Minibinder variants against an ArsR family transcriptional regulator

The target was an ArsR family transcriptional regulator from Pseudomonadota.

Target sequence: MTQNSTTIDSSSMSRQAAADKIARILDAQFFRALCEPVRIEIILVLIRKGRSDVGAIAEELPQDRSVISRHLQVLERGGIVCASQEGRHVFYELDASASVQRFEAILGQLRALLPLCCPAKPR

Starting binder sequence: NNLSPEERIERLKESYRARIEMLGILVRKIRGIPGLKSSGIIKFADGADVWRKAHAESLSRLN

Modelled complex:
Amino acid sequence: MTQNSTTIDSSSMSRQAAADKIARILDAQFFRALCEPVRIEIILVLIRKGRSDVGAIAEELPQDRSVISRHLQVLERGGIVCASQEGRHVFYELDASASVQRFEAILGQLRALLPLCCPAKPR
Amino acid sequence: NNLSPEERIERLKESYRARIEMLGILVRKIRGIPGLKSSGIIKFADGADVWRKAHAESLSRLN
């Protein structure tokens, strides 16, 4: 009986490497934008009221207009809301279909990585 | 950098627990809207819930 521990802990190493890559995918700007209490409340305002300018959103929430505006910019950079200008006002609207498309695209990446992270017997 | 690999993993775990909680709140609040019928908003909540589960699965695999 000669060697080789075929690979010491190779499924653990593969699991760890896949978990690290999944962690980077899940640390995307999109998810960081969703994971703040004020931004959750902004999303709920937009679901209830539809397309709204910054002032209308800020009326529903306890934070200053400037704080709300900064959070809306984070949501826009994350692709969760879209902005448009009409006259002197910037309006925001939840971009649900773009968000779903982004969820689906990133899910495809995760599905490719999950068997490496957690090889399970199919069937 | 001064953090050990174990310390970096623990900080990642803490971040993931916070994200799992926040995504859960988002999903529950959307699904709790009375009379919600918008298929786009429902799909948005479903996608967020899948992401919550993916974070939870990743957290459990970080040991």

All structures and effects on binding described here were computed, and none was measured.

The first mutant changed binder phenylalanine 44, which lay against target Leu94, Ser99 and Phe103, to valine. It was less likely to bind, by the model, than the starting design, which remained the reference (the best design so far). No reliable placement emerged, but valine was probably too short to fill the space left by the ring.

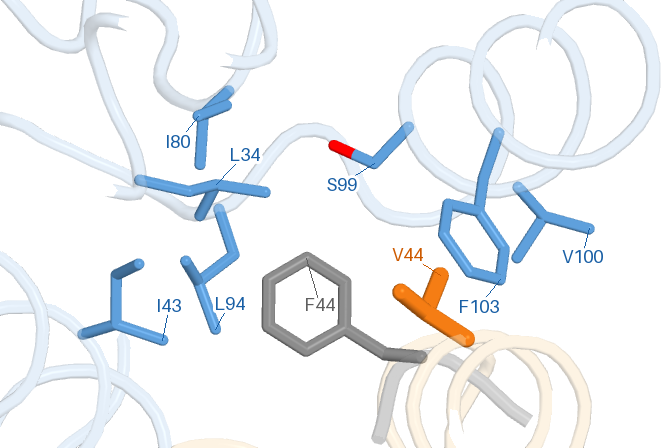
Phenylalanine 44 to valine near target Leu94, Ser99 and Phe103, with the old side chain gray, the new one orange and target residues blue. Dashes in these pictures mark polar contacts in a single prediction; a bond that most other predictions lack is treated as absent in the text.

Binder leucine 23, in the first helix and only grazing target Leu34, was changed to lysine. The replacement was predicted to impair binding severely. The complex could not be modelled with confidence, perhaps because a charge was poorly tolerated beside this nonpolar surface.

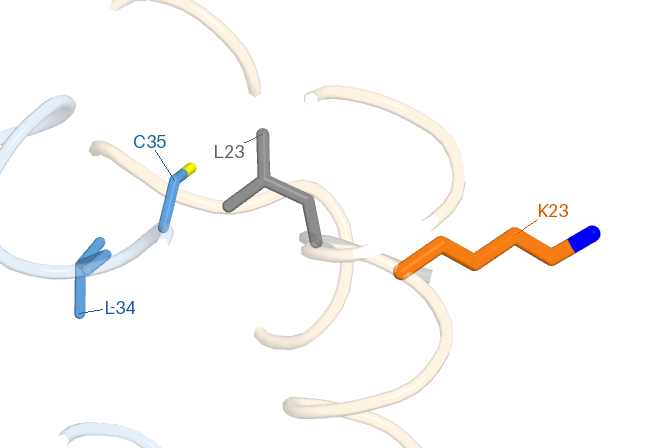
Leucine 23 to lysine, overlaid on the reference pose, near target Leu34 and Cys35.

In the binder's second helix, tryptophan 51 was changed to valine, removing a ring that touched target Leu26, Phe31, Phe103 and Ile106. This was predicted to stabilize the complex greatly, and the mutant became the reference. Valine kept only target Phe31 and Phe103, while binder Arg61 gained target Leu114 and binder Arg19 stopped packing against target Asp27. Despite its wider reach, tryptophan may have been too bulky to let the helix settle.

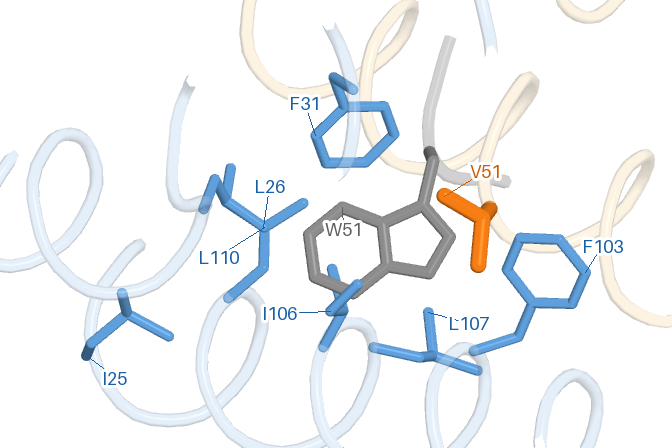
Tryptophan 51 to valine among target Leu26, Phe31, Phe103 and Ile106.

Three binder replacements came together: methionine 22 to histidine, isoleucine 25 to valine and histidine 55 to arginine. The methionine had covered target Cys35, Glu36, Pro37 and Ile40, the isoleucine had brushed Ile40, and the histidine had met Phe31. By the model, binding became far less likely. The binder shifted to a different pose, with its His22 on target Leu107 and neither of the other new residues in lasting contact. Loss of the methionine's packing was a plausible cause, but was not isolated.

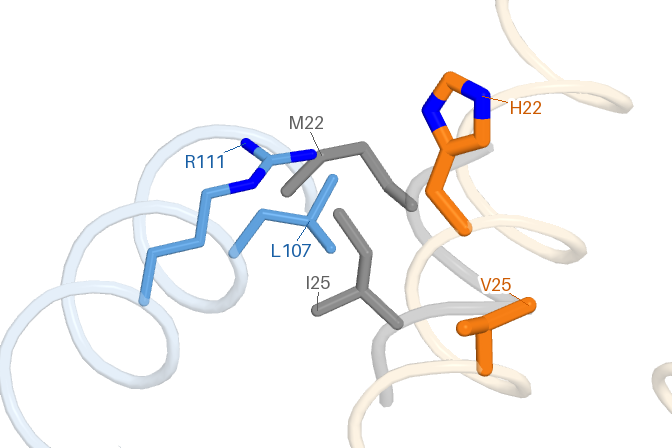
Methionine 22 to histidine and isoleucine 25 to valine near target Leu107 and Arg111, with the old binder overlaid on the new pose.

Binder phenylalanine 44, now against target Leu94, Ala96, Ser99 and Phe103, was changed to tyrosine. The complex was predicted to be strongly destabilized. Tyrosine kept those partners and added target Val100, while contacts shifted elsewhere, binder Val50 losing target Leu107, for example. Burying a hydroxyl in a largely nonpolar pocket may have cost more than the added packing returned.

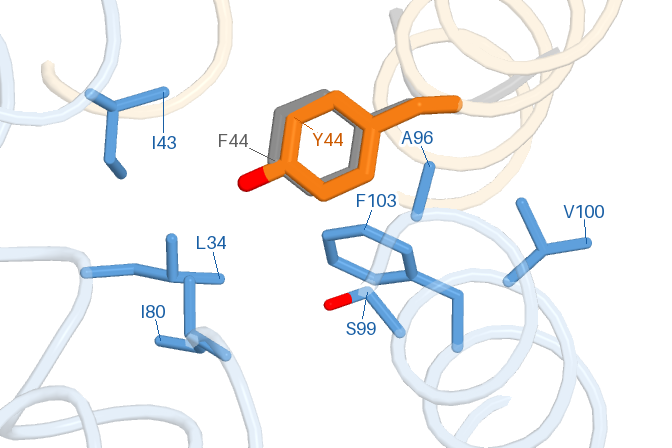
Phenylalanine 44 to tyrosine near target Ala96, Ser99, Val100 and Phe103.

Binder alanine 54, which lightly touched target Leu107 and Leu110, was changed to isoleucine. This mutant was much less likely to bind, by the model. Isoleucine pressed against both leucines and target Leu114, but binder Arg19 and His55 lost target Phe31. The branched side chain may have pushed neighboring parts of the interface out of place.

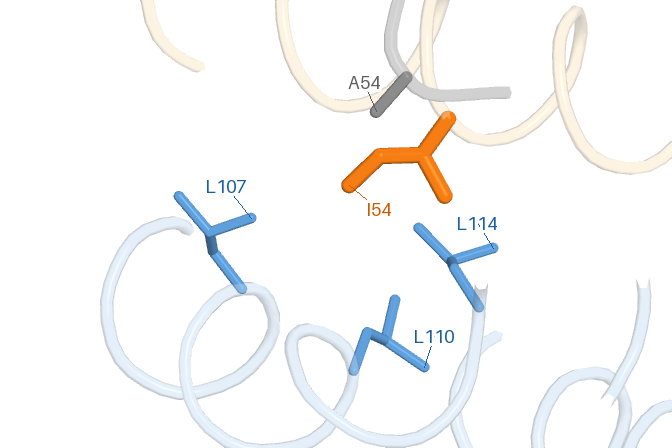
Alanine 54 to isoleucine beside target Leu107, Leu110 and Leu114.

Changing binder phenylalanine 44 to alanine took the ring away from target Leu94, Ala96, Ser99 and Phe103. A large impairment of binding was predicted. The model found no dependable pose, presumably because a methyl group left the pocket mostly empty.

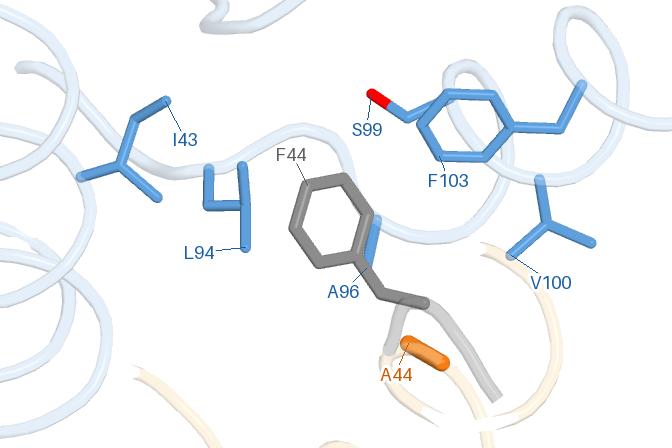
Phenylalanine 44 to alanine, overlaid on the reference pose, near target Leu94, Ser99 and Phe103.

Binder histidine 55, resting on target Phe31, was changed to glutamine. Predicted binding was essentially unchanged, and the reference was kept. Glutamine only skimmed target Leu26, Phe31 and Leu110, while binder Leu12 and Ser15 picked up target Ile22 and Leu26, respectively. The histidine ring thus seemed dispensable.

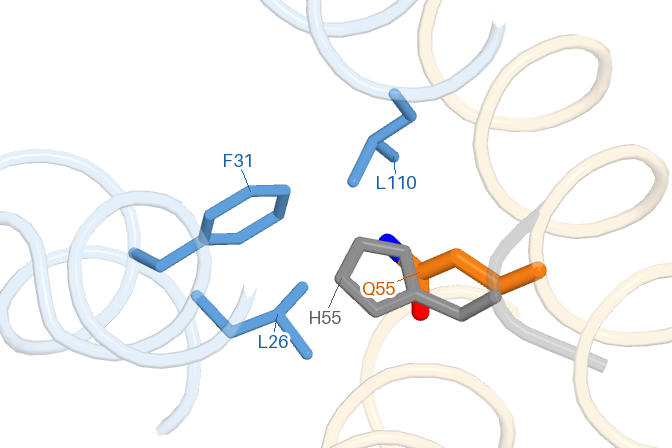
Histidine 55 to glutamine near target Leu26, Phe31 and Leu110.

The next mutant combined tyrosine 16 to leucine, arginine 19 to tyrosine and isoleucine 33 to asparagine in the binder. Tyr16 had touched target Ile22 and Leu26. Arg19 had lain along target Leu26 and Phe31, hydrogen bonding to the former's backbone, and Ile33, in the loop, had grazed target Ile47 and Arg48. Together the replacements were predicted to destabilize the complex severely. No trustworthy pose remained; the loss of arginine's hydrogen bond may have contributed, but the three effects could not be separated.

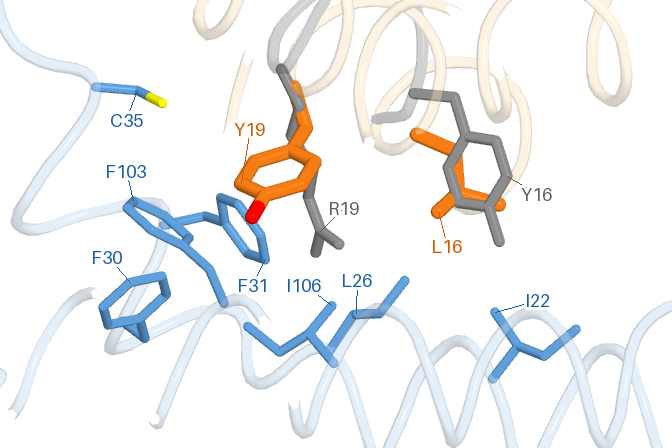
Arginine 19 to tyrosine and tyrosine 16 to leucine, overlaid on the reference pose, near target Ile22, Leu26 and Phe31.

Binder tyrosine 16, which contacted target Ile22 and Leu26, was then changed to arginine. The model made binding much less likely. Of those partners arginine retained only Leu26, and binder Pro5 and Arg61 lost target Gln16 and Leu114, respectively. A charged group probably suited this hydrophobic patch poorly.

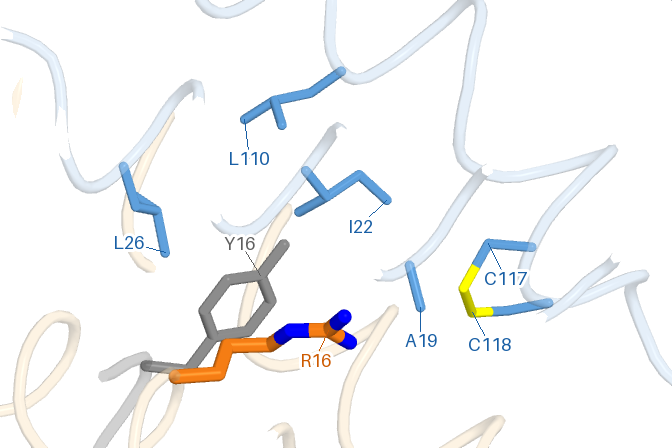
Tyrosine 16 to arginine near target Ala19, Ile22 and Leu26.

Binder arginine 19, with its hydrogen bond to the backbone of target Leu26 and its packing against that residue and Phe31, was changed to lysine. This was predicted to impair binding. Lysine kept the packing and added target Cys35, but lacked the hydrogen bond, suggesting that positive charge alone could not stand in for the guanidinium group.

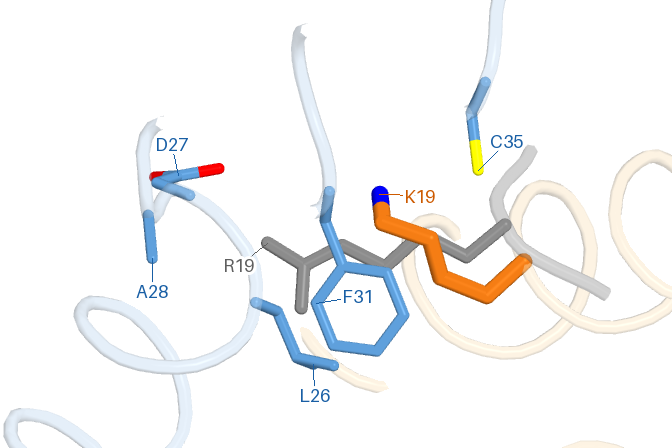
Arginine 19 to lysine near target Leu26, Phe31 and Cys35.

Binder serine 58, in marginal contact with target Leu110 and Leu114, was changed to isoleucine. The mutant was more likely to bind, by the model, and became the reference, carrying Val51 with it. Isoleucine nestled against both leucines, binder Ala54 closed on target Leu110, and binder Arg61 formed a hydrogen bond to the backbone of target Leu114. A larger nonpolar side chain probably matched this leucine-rich face better than a small hydroxyl did.

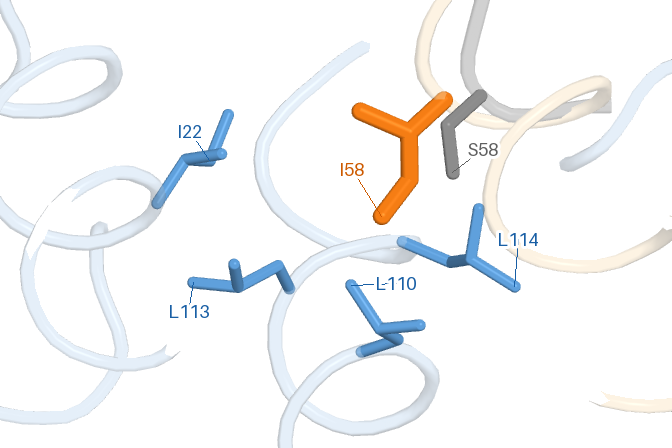
Serine 58 to isoleucine among target Ile22, Leu110 and Leu114.

Binder glycine 40, which scarcely reached target Ala96, was changed to methionine. The predicted stability of the complex stayed about the same, so the replacement was not carried forward. Methionine lay on target Ala96 and Ser97, while binder Pro5 lost target Gln16. The added contact may have been too peripheral to matter.

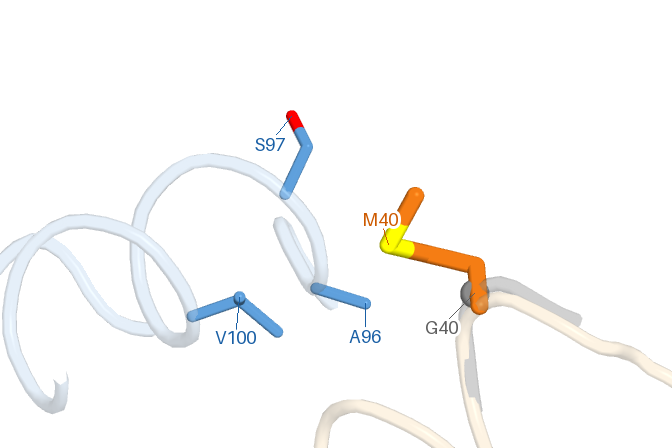
Glycine 40 to methionine near target Ala96, Ser97 and Val100.

Another mutant changed binder glutamate 6 to aspartate, arginine 19 to lysine and arginine 61 to valine. Glu6 had no persistent partner, Arg19 touched target Leu26, Phe31 and Cys35, and Arg61 touched target Leu114 and Cys117, hydrogen bonding to the Leu114 backbone. The combination was predicted to destabilize the complex. Lysine lost target Leu26, and valine met only target Cys118, without the hydrogen bond. Either arginine could have mattered, and lysine at position 19 had already been unfavorable alone.

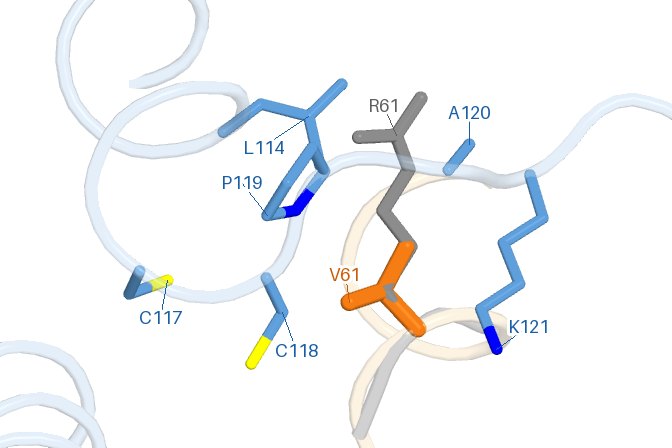
Arginine 61 to valine near target Leu114, Cys117 and Cys118.

In the binder, arginine 19 to valine, leucine 26 to tyrosine and valine 51 to phenylalanine were made at once. The arginine had contacted target Leu26, Phe31 and Cys35, the leucine target Ile40, and the valine target Phe31 and Phe103. Binding was predicted to be heavily impaired. The binder could not be placed reliably. Crowding by two new rings was one possible reason, though no single replacement could be blamed.

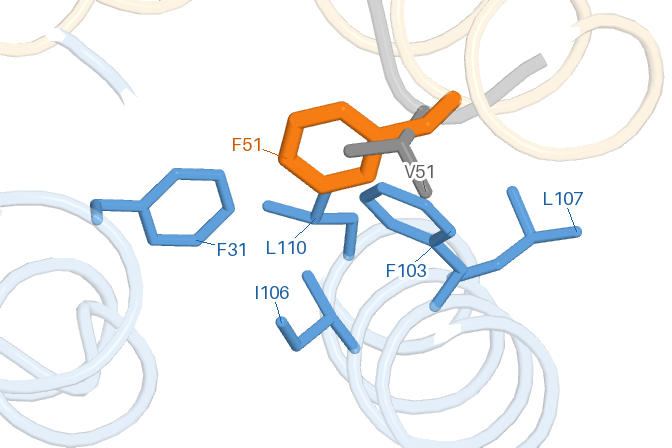
Valine 51 to phenylalanine, overlaid on the reference pose, near target Phe31, Phe103 and Leu107.

Binder tyrosine 16 to leucine was combined with glycine 47 to alanine and histidine 55 to alanine. The tyrosine had rested on target Ile22 and Leu26, the glycine had just reached target Phe103, and the histidine had touched target Phe31 and Leu110. This set was predicted to improve binding, and all three replacements entered the reference. Leu16 held target Leu26, Ala47 fitted against target Val100 and Phe103, and Ala55 only brushed target Leu110. Binder Leu23 also gained target Phe103, and binder Val51 exchanged target Phe31 for Leu107. Filling a small gap, trimming bulk and favoring a helix may each have helped, but their shares were unknown.

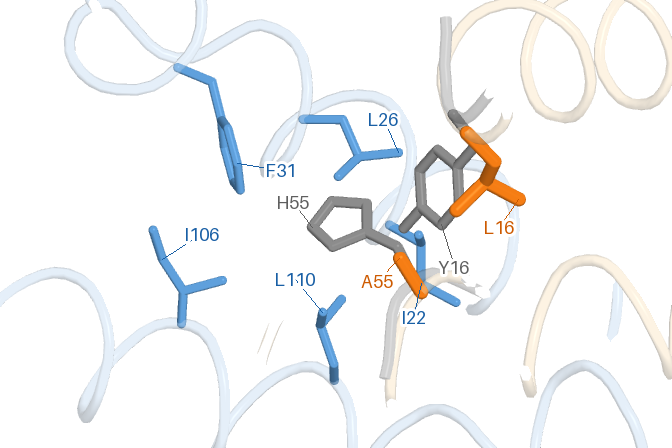
Tyrosine 16 to leucine and histidine 55 to alanine near target Ile22, Leu26, Phe31 and Leu110.

Binder alanine 54, now seated on target Leu110, was changed to glutamine. By the model, the mutant was about as likely to bind as the reference, which was retained. Glutamine reached target Leu107, Leu110 and Arg111. Its flexibility may have avoided the strain suspected with isoleucine, although the surrounding binder had also changed since then.

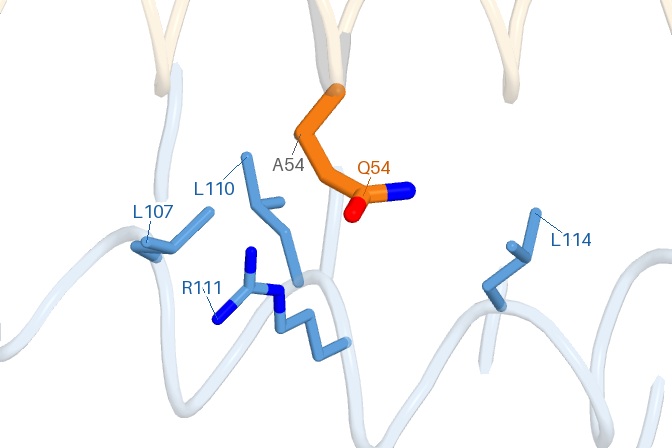
Alanine 54 to glutamine beside target Leu107, Leu110 and Arg111.

Binder phenylalanine 44, by this point against target Ile43, Ser99 and Phe103, was changed to asparagine. The prediction was a sharply destabilized complex. No credible pose was found, consistent with a small polar amide being unable to replace a buried hydrophobic ring.

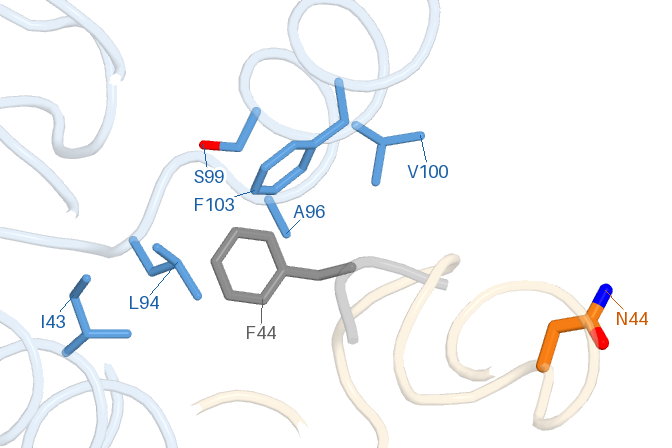
Phenylalanine 44 to asparagine, overlaid on the reference pose, near target Ile43, Ser99 and Phe103.

A further mutant changed binder arginine 8 to asparagine, valine 51 to arginine and arginine 61 to methionine. Arg8 had formed a salt bridge with target Asp20, and Val51 had sat on target Phe103 and Leu107. Arg61 had touched target Leu114, Cys118 and Ala120, hydrogen bonding to the Cys118 backbone. The replacements were predicted to impair binding greatly. Both polar links disappeared, although methionine kept target Leu114 and Cys118, and the new arginine lay among target Phe31, Phe103, Ile106 and Leu110. Charge burial and the lost links could all have contributed.

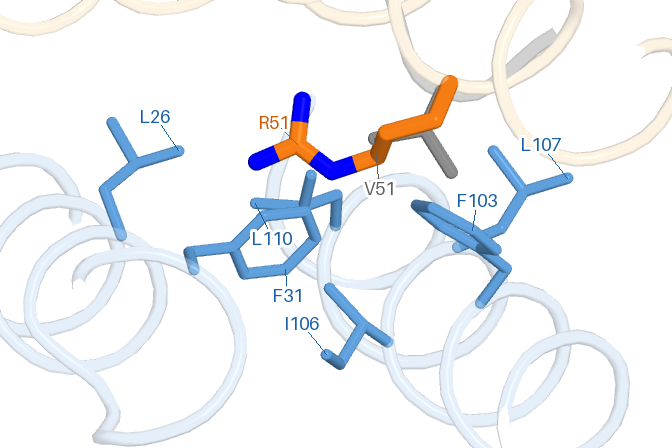
Valine 51 to arginine among target Phe31, Phe103, Ile106 and Leu110.

The best design overall carried tyrosine 16 to leucine, glycine 47 to alanine, tryptophan 51 to valine, histidine 55 to alanine and serine 58 to isoleucine. By the model, it was far more likely to bind than the starting design, and its interface was predicted with confidence.

Final binder sequence: NNLSPEERIERLKESLRARIEMLGILVRKIRGIPGLKSSGIIKFADAADVVRKAAAEILSRLN

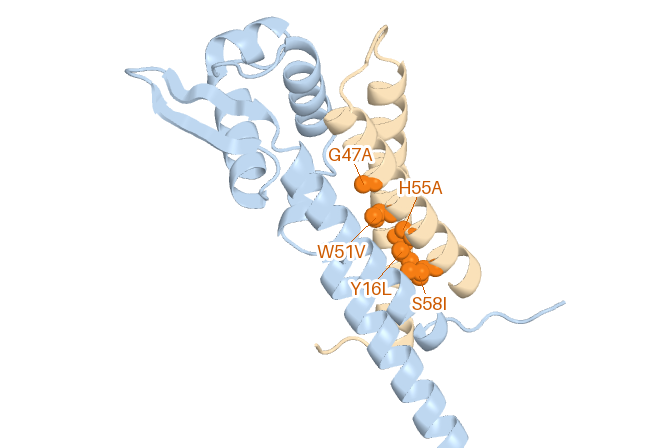
The whole final complex, with the target pale blue, the binder pale orange and the side chains that differ from the start as orange spheres.

The predictions favored a closely fitted hydrophobic face on the binder. Position 44 needed phenylalanine against target Ile43, Ser99 and Phe103, since valine, alanine, asparagine and even tyrosine all fared worse. A compact valine at 51 suited target Phe103 and Leu107, and isoleucine at 58 suited target Leu110 and Leu114. Leucine at 16 and alanines at 47 and 55 were favored as a group, while binder Met22 and Leu26 covered the region around target Ile40.

Around that face, the preferred model had binder Arg19 and Arg61 hydrogen bonding to the target backbone, and binder Arg8 and Lys29 forming salt bridges with target Asp20 and Glu41, though of these only Arg19 was tested alone. The predictions argued against positive charge at binder positions 16 and 23, tryptophan at 51, isoleucine at 54 and lysine at 19. They favored side chains matched in size and polarity to each site, and extra contacts alone did not ensure better predicted binding.